Redesigning a nanobody against Immunity protein 51

The target is Immunity protein 51 of a polymorphic toxin system, from Actinomycetes.

Target sequence: MTIHLHDFDGEHSLTLDAGGLAADAAVVAAGHEPNGYFWEGLVRFAWPDIAEQVDFDSEAGMFCAIGSSSDLARLRMAVEAVITSPEAVRDIIARAEASGFEFDD

Starting nanobody, numbered sequentially rather than by an antibody scheme: EVQLVESGGGLVQPGGSLRLSCAASGFRFSYRMMSWVRQAPGKGLEWIGRISSKGNTYYNPSLKSLVTISRDNSKNTLYLQMNSLRAEDTATYYCARGNGLPPRSGGIWGQGTTVTVSS

Structure prediction before any mutation:
Amino acid sequence: MTIHLHDFDGEHSLTLDAGGLAADAAVVAAGHEPNGYFWEGLVRFAWPDIAEQVDFDSEAGMFCAIGSSSDLARLRMAVEAVITSPEAVRDIIARAEASGFEFDD
Amino acid sequence: EVQLVESGGGLVQPGGSLRLSCAASGFRFSYRMMSWVRQAPGKGLEWIGRISSKGNTYYNPSLKSLVTISRDNSKNTLYLQMNSLRAEDTATYYCARGNGLPPRSGGIWGQGTTVTVSS
């Protein structure tokens, strides 16, 4: 699995290893790098209510969010939907760019 | 280019206080988890704590009564407030992008600022 849920001494986190994802080609075609920072920016834009409830700790190689297990379950569903759907990613990027949103990829 | 520049170090007496700053550039500071680490002369790295983009902090339990991490996202600046300083707090202090813990992260940090606690 490319999405991992962790529980270390009561601290819950969700990680996504960047690279090799079905949606990566759509990200590259849009002029972005499909790194952990990109996926974090996409979540910040598309799911601001979830982004408000978690603390991000992403790197270039890995998207990472820290939060409650219930918030991370919601986040996992959102992340799974975009990394498996080039069409969803293209739509989100187009809307983000039209609004002036800047990815930190 | 990504840059982190620490400042505010110097000589301070035991029991004193000091605030360190870290100026960040070349990335979206307001998005990033940030951390402080230190290295005493002849010792390994010691993690101090981290602060999320929203200001949520987590500290090394052995230090949490002595330090406060804060940030000003509008100034791209990370801070470390230290109180009741002791000789063992003599170290070079580094800010880092990310949580600063060796297992996962710690790839980008500054050149450090030196704090000397001496009577």
């Amino acid at each position: 699995m490319t999405i991992h849920l962790h529980d270390f001494d009561g601290e819950h986190s969700l990680t996504l290893d960047a690279g090799g994802l079905a949606a990566d080609a759509a990200v590259v075609a849009a002029g972005h790098e499909p790194n952990g920072y990109f996926w974090e920016g996409l979540v910040r834009f598309a799911w601001p209510d979830i982004a408000e409830q978690v603390d991000f700790d992403s790197e270039a190689g890995m998207f990472c969010a820290i939060g409650s297990s219930s918030d991370l379950a919601r986040l996992r569903m959102a992340v799974e939907a975009v990394i498996t759907s080039p069409e969803a990613v293209r739509d989100i990027i187009a809307r983000a760019e039209a609004s002036g949103f800047e990815f930190d990829d | 280019e990504v840059q982190l520049v620490e400042s505010g170090g110097g000589l301070v007496q035991p029991g004193g206080s000091l605030r360190l700053s870290c100026a960040a550039s070349g990335f979206r500071f307001s998005y990033r988890m940030m951390s402080w680490v230190r290295q005493a002369p002849g010792k390994g790295l010691e993690w101090i704590g981290r602060i999320s983009s929203k200001g949520n902090t987590y500290y090394n339990p052995s230090l949490k009564s002595l330090v406060t991490i804060s940030r000003d996202n509008s100034k791209n600046t990370l801070y470390l407030q230290m109180n009741s300083l002791r000789a063992e707090d003599t170290a070079t202090y580094y800010c880092a992008r990310g949580n600063g813990l060796p297992p996962r992260s710690g790839g980008i940090w500054g050149q450090g600022t030196t704090v000397t606690v001496s009577s």

Every structure and every effect on binding described here is computed, and none comes from a laboratory measurement.

Round 1 introduces N99D into the binder's CDR3 loop, and the change is a setback for predicted binding. Binder Asn99 hydrogen-bonds to target Asp57 through both its backbone and its side chain. Aspartate keeps the backbone bond but replaces the side-chain donor with a negative charge, which probably repels Asp57. The starting design remains the template, the best design so far and the one on which the next change is made.

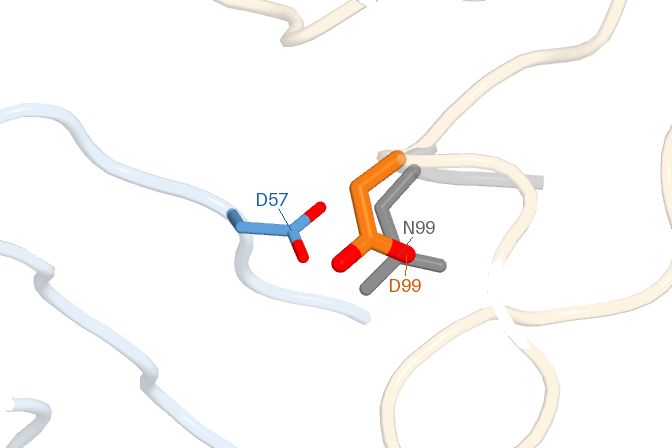
N99D beside target Asp57, with the old side chain in gray, the new one in orange and the target in blue. These views use one predicted model apiece and draw its polar contacts as dashes; the text goes by what most predictions agree on, which may be fewer bonds.

Round 2 tries S53D in CDR2, and this binder is predicted to outbind the template. Binder Ser53 only grazes target Arg44, whereas aspartate forms a salt bridge with it and hydrogen-bonds to the backbone of target Phe56. These gains apparently outweigh the costs: the new acid sits near target Asp55, and binder Lys54 loses its salt bridge to that residue and now lies close to Arg44. S53D is carried forward.

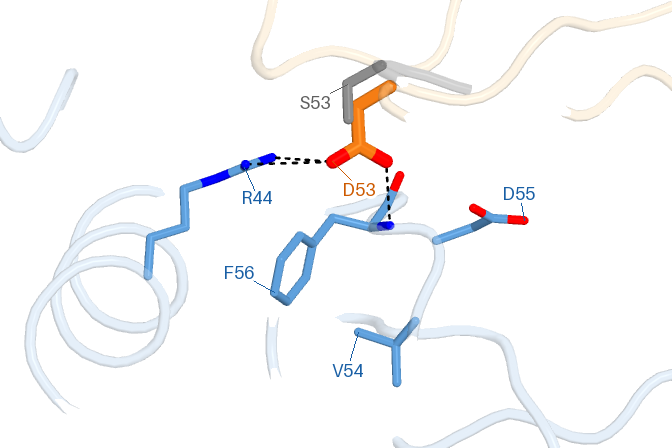
S53D with target Arg44, Val54, Asp55 and Phe56.

Round 3 pairs Y31L in CDR1 with N56R in CDR2, and computed affinity improves over the template. Binder Leu31 keeps the backbone hydrogen bond to target Arg44 and still rests on target Asp104, though it lacks the tyrosine's packing against Arg44. Binder Arg56 replaces a hydrogen bond to target Asp55 with a salt bridge and reaches the target backbone at Glu52 and Val54, while binder Asp53 lets go of target Phe56. A long, positive side chain plausibly suits this acidic edge, but neither change is tested alone. Both join the template.

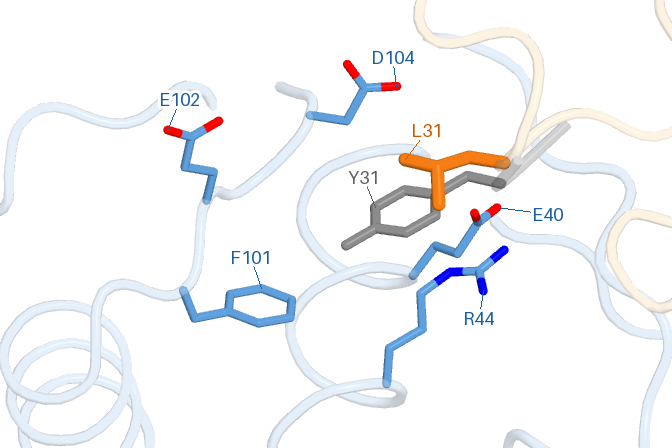
Y31L among target Glu40, Arg44, Phe101, Glu102 and Asp104.

In round 4, with R28K in CDR1, the binder is expected to track the template closely. Lysine lies against target Asp104 as arginine does and adds a salt bridge to target Glu102, while binder Leu31 loses its backbone bond to target Arg44. Gain and loss may cancel, and the template keeps Arg28.

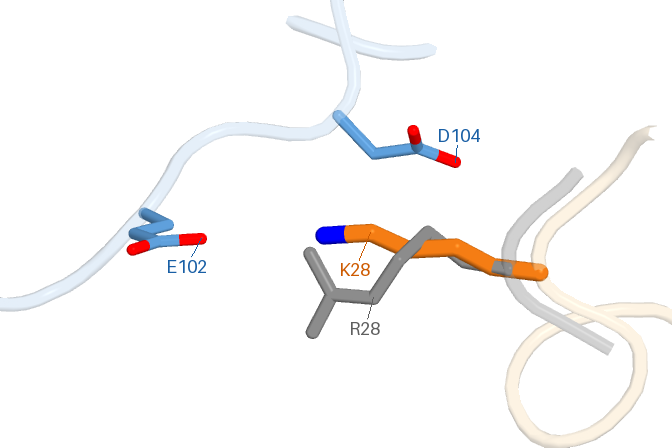
R28K beside target Glu102 and Asp104.

Round 5 combines Y58K in CDR2 with R104E in CDR3, and the modelled interface is about as strong as before. Binder Lys58 finds a salt bridge with target Glu11, where the tyrosine only brushed target Asp55. Binder Arg104 is loosely engaged at this stage, so little may be lost when glutamate makes no lasting contact. Neither change is kept.

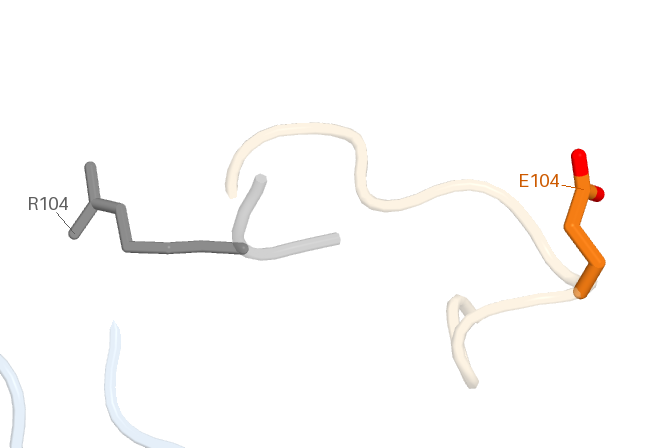
R104E, with the old binder laid onto the new pose and no target residue near enough to draw.

Round 6 makes N99G and G100E in CDR3, and relative to the template the predicted interaction is stronger. Binder Gly99 retains the backbone bond to target Asp57, and position 100 has no stable contact before or after. The new contacts appear farther along the loop, where binder Pro102 settles on target Phe8 and binder Pro103 on target His6 and Ser13. The pair may let the loop adopt a shape that lays its prolines on these target strands. Both changes are carried forward.

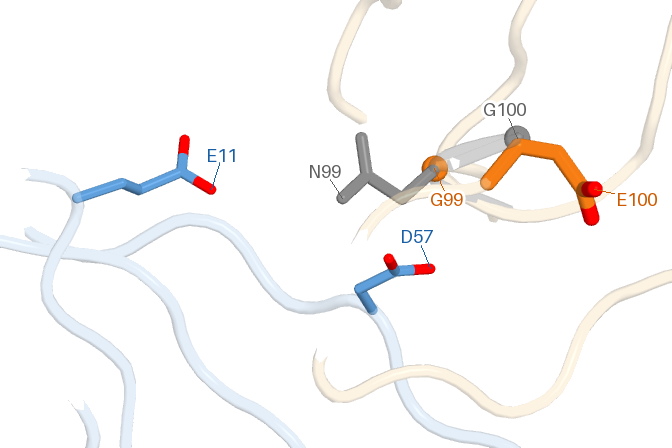
N99G and G100E with target Glu11 and Asp57.

Round 7 introduces R28G and R32S into CDR1, a setback for predicted binding. Binder Arg32 lies against target Tyr37 and forms salt bridges with target Glu40 and Asp104, all of which serine gives up. Binder Gly28 offers a backbone bond to Asp104 in place of the arginine's contacts with target Glu102 and Asp104. The lost salt bridges are a likely cause, although the changes come together. The template stands.

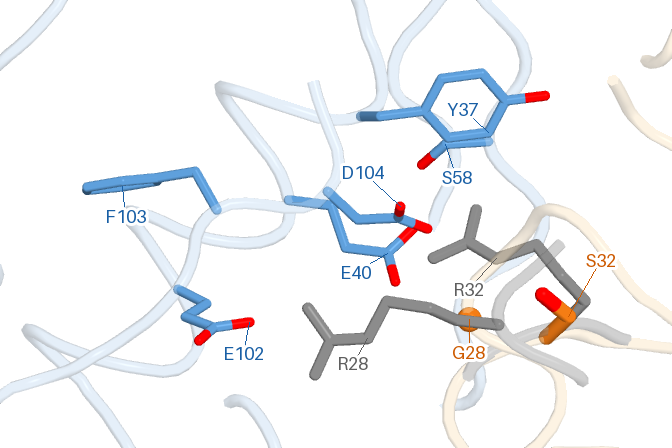
R32S and R28G with target Tyr37, Glu40, Ser58 and Glu102 through Asp104.

Round 8 tests R28T, and this binder is predicted to match the template. Threonine hydrogen-bonds to target Asp104, replacing the arginine's packing there and its bond to the backbone of target Glu102. Position 28 therefore seems not to need a positive charge. The change is not adopted.

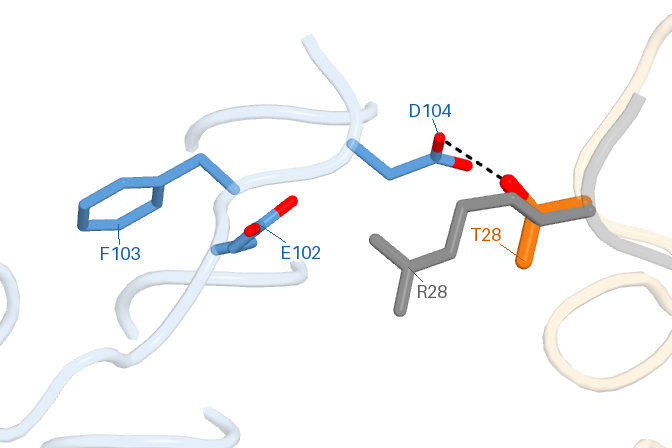
R28T beside target Glu102, Phe103 and Asp104.

Round 9 pairs M33K in CDR1 with P102Y in CDR3, and computed affinity declines steeply from the template. Where binder Met33 simply rests on target Asp57, lysine forms salt bridges with target Asp57 and Glu59. However, binder Tyr102 loses the proline's contact with target Phe8, the pose shifts, and hydrogen bonds made by binder Arg56 and Gly99 disappear. New salt bridges evidently need not compensate for a disturbed fit. Both changes are discarded.

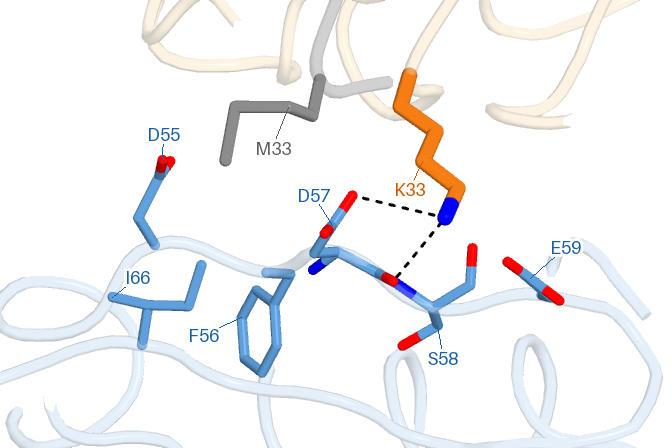
M33K with target Asp55 through Glu59 and Ile66.

In round 10, with K54Y and R56F in CDR2, the binder is expected to fall far below the template. Binder Lys54 and Arg56 together donate hydrogen bonds to the target backbone at Ala51, Glu52 and Val54, and Arg56 pairs with target Asp55. The tyrosine makes only glancing contact and the phenylalanine nothing lasting, while the CDR3 prolines also lose some packing. Aromatic rings seem a poor match for this patch of carbonyls and acids, and neither is kept.

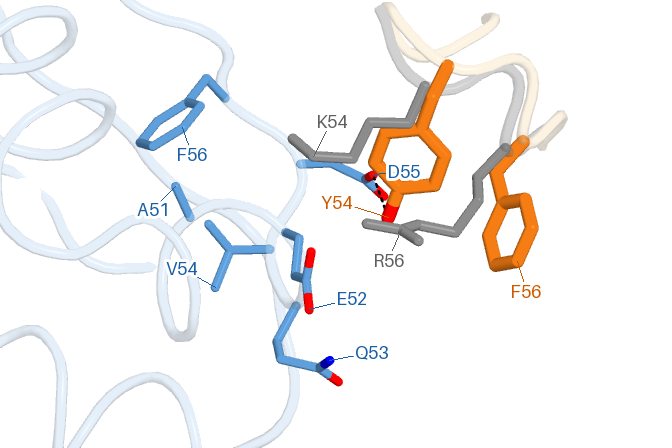
K54Y and R56F along target Ala51 through Phe56.

Round 11 combines G98P and S105D in CDR3, which greatly weakens the modelled interface. Binder Ser105 hydrogen-bonds to target Glu59 through backbone and side chain, whereas aspartate disengages, perhaps through charge repulsion. Position 98 hardly meets the target in either form, but proline may constrain the loop, since binder Gly99 loses its bond to target Asp57 and binder Pro102 leaves target Phe8. Either change could be responsible, and the template stays.

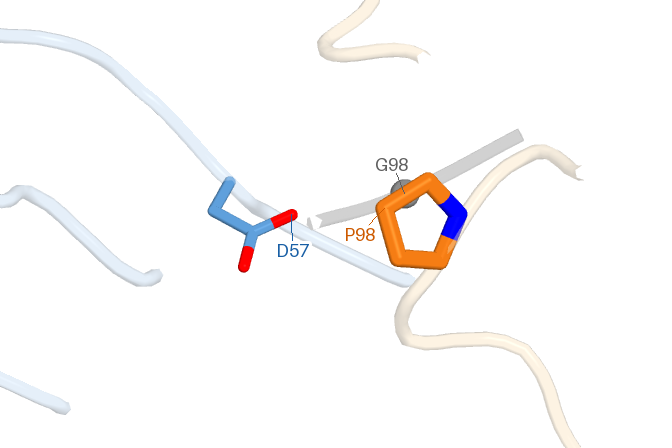
G98P near target Asp57.

Round 12 makes L31N and G99H, and relative to the template the predicted interaction is weaker. Both residues keep their backbone bonds, while binder Asn31 adds a hydrogen bond to target Asp104 and binder His99 adds one to target Glu11. Yet binder Pro102 comes away from target Phe8 and binder Pro103 from target His6, suggesting that this packing matters more than the added bonds. The changes are dropped.

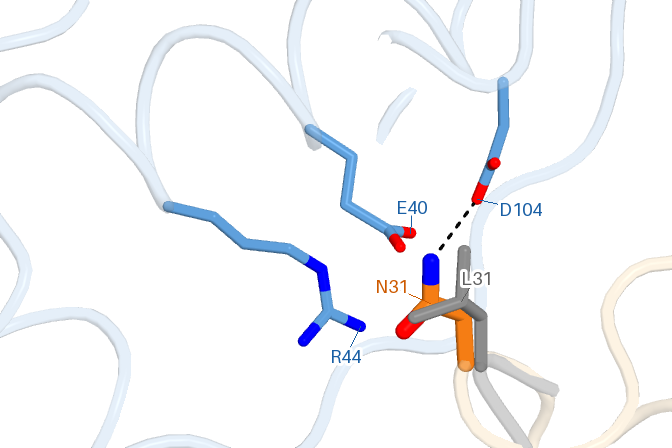
L31N with target Glu40, Arg44 and Asp104.

Round 13 introduces Y58F in CDR2 and R97K in CDR3, a neutral pair for predicted binding. Either ring at binder position 58 only skims target Glu11. Binder Lys97 turns the arginine's faint contact with target Tyr37 into a hydrogen bond, while binder Arg104 loses one to the backbone of target Ser58. The template is unchanged.

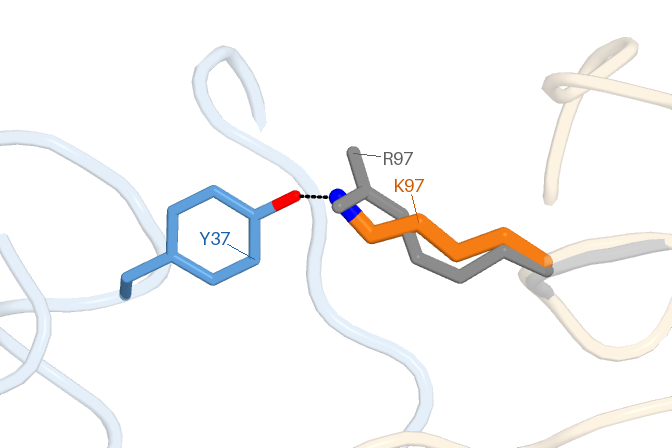
R97K beside target Tyr37.

Round 14 tests S105R, and this binder is predicted to match the template. Arginine keeps the backbone bond to target Glu59, adds a salt bridge to target Asp17 and leans on target Met62. In exchange, Glu59 loses the serine's side-chain bond and its salt bridge with binder Arg104. The trade appears even, and Ser105 stays.

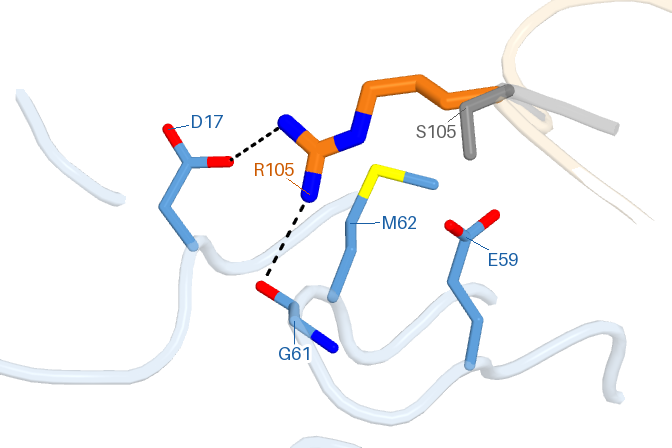
S105R with target Asp17, Glu59, Gly61 and Met62.

Round 15 pairs R32S with G99Q, and computed affinity declines from the template. Binder Gln99 preserves the backbone bond to target Asp57 and adds some packing there, but binder Ser32 again forfeits the contacts with target Tyr37, Glu40 and Asp104. The parallel with round 7 points to Arg32, although R32S is never tested alone. Neither change is kept.

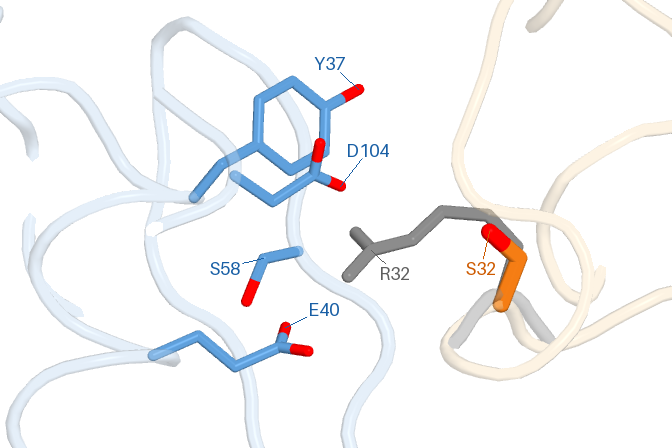
R32S with target Tyr37, Glu40, Ser58 and Asp104.

In round 16, with R50L in CDR2, the binder is expected to underperform the template by a wide margin. Binder Arg50 forms a salt bridge with target Glu11, which the shorter, uncharged leucine cannot replace. Binder Pro103 also loses its packing on target Ser13, Thr15 and Cys64, so the arginine may help seat CDR3 as well. The template keeps Arg50.

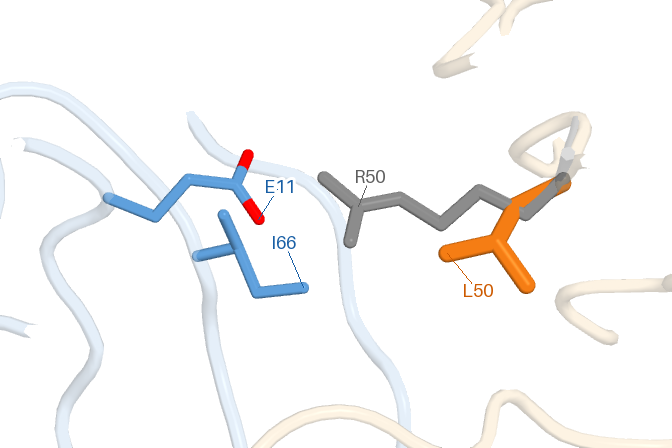
R50L near target Glu11 and Ile66.

The best design overall is the template from round 6, which carries Y31L, S53D, N56R, N99G and G100E and is predicted to bind far better than the starting nanobody.

Final sequence: EVQLVESGGGLVQPGGSLRLSCAASGFRFSLRMMSWVRQAPGKGLEWIGRISDKGRTYYNPSLKSLVTISRDNSKNTLYLQMNSLRAEDTATYYCARGGELPPRSGGIWGQGTTVTVSS

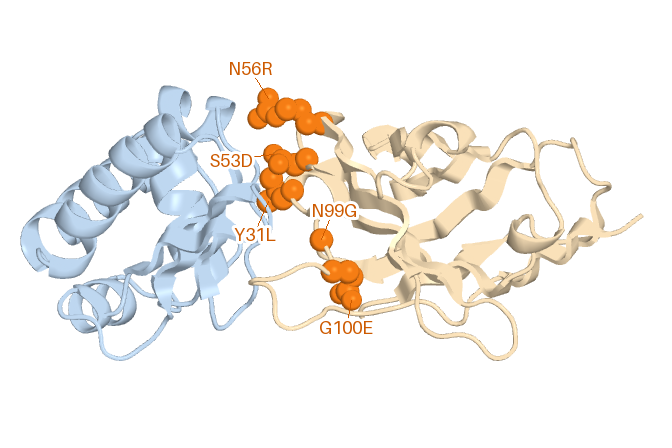
The whole final complex, with the target in pale blue, the binder in pale orange and the side chains that differ from the start as orange spheres.

Against this largely acidic surface, the predictions favor long, positive binder side chains at particular places: Arg50 facing target Glu11, Arg32 facing target Glu40 and Asp104, and Lys54 and Arg56 along the target stretch from Ala51 to Asp55. Opposite target Arg44 they favor an acid, binder Asp53. The cases for Arg50 and Asp53 rest on single changes, while the others are inferred from pairs.

In the binder's CDR3, the predictions favor Gly99 together with Glu100, a backbone bond to target Asp57, Pro102 and Pro103 lying on the strands around target Phe8, and serine or arginine at 105 bonding to target Glu59. Binder positions 28 and 58 appear tolerant. The predictions argue against an acid at binder position 99, against aromatic, hydrophobic or short replacements for the key basic residues, and against combinations that unseat the CDR3 prolines, even when they add hydrogen bonds or salt bridges.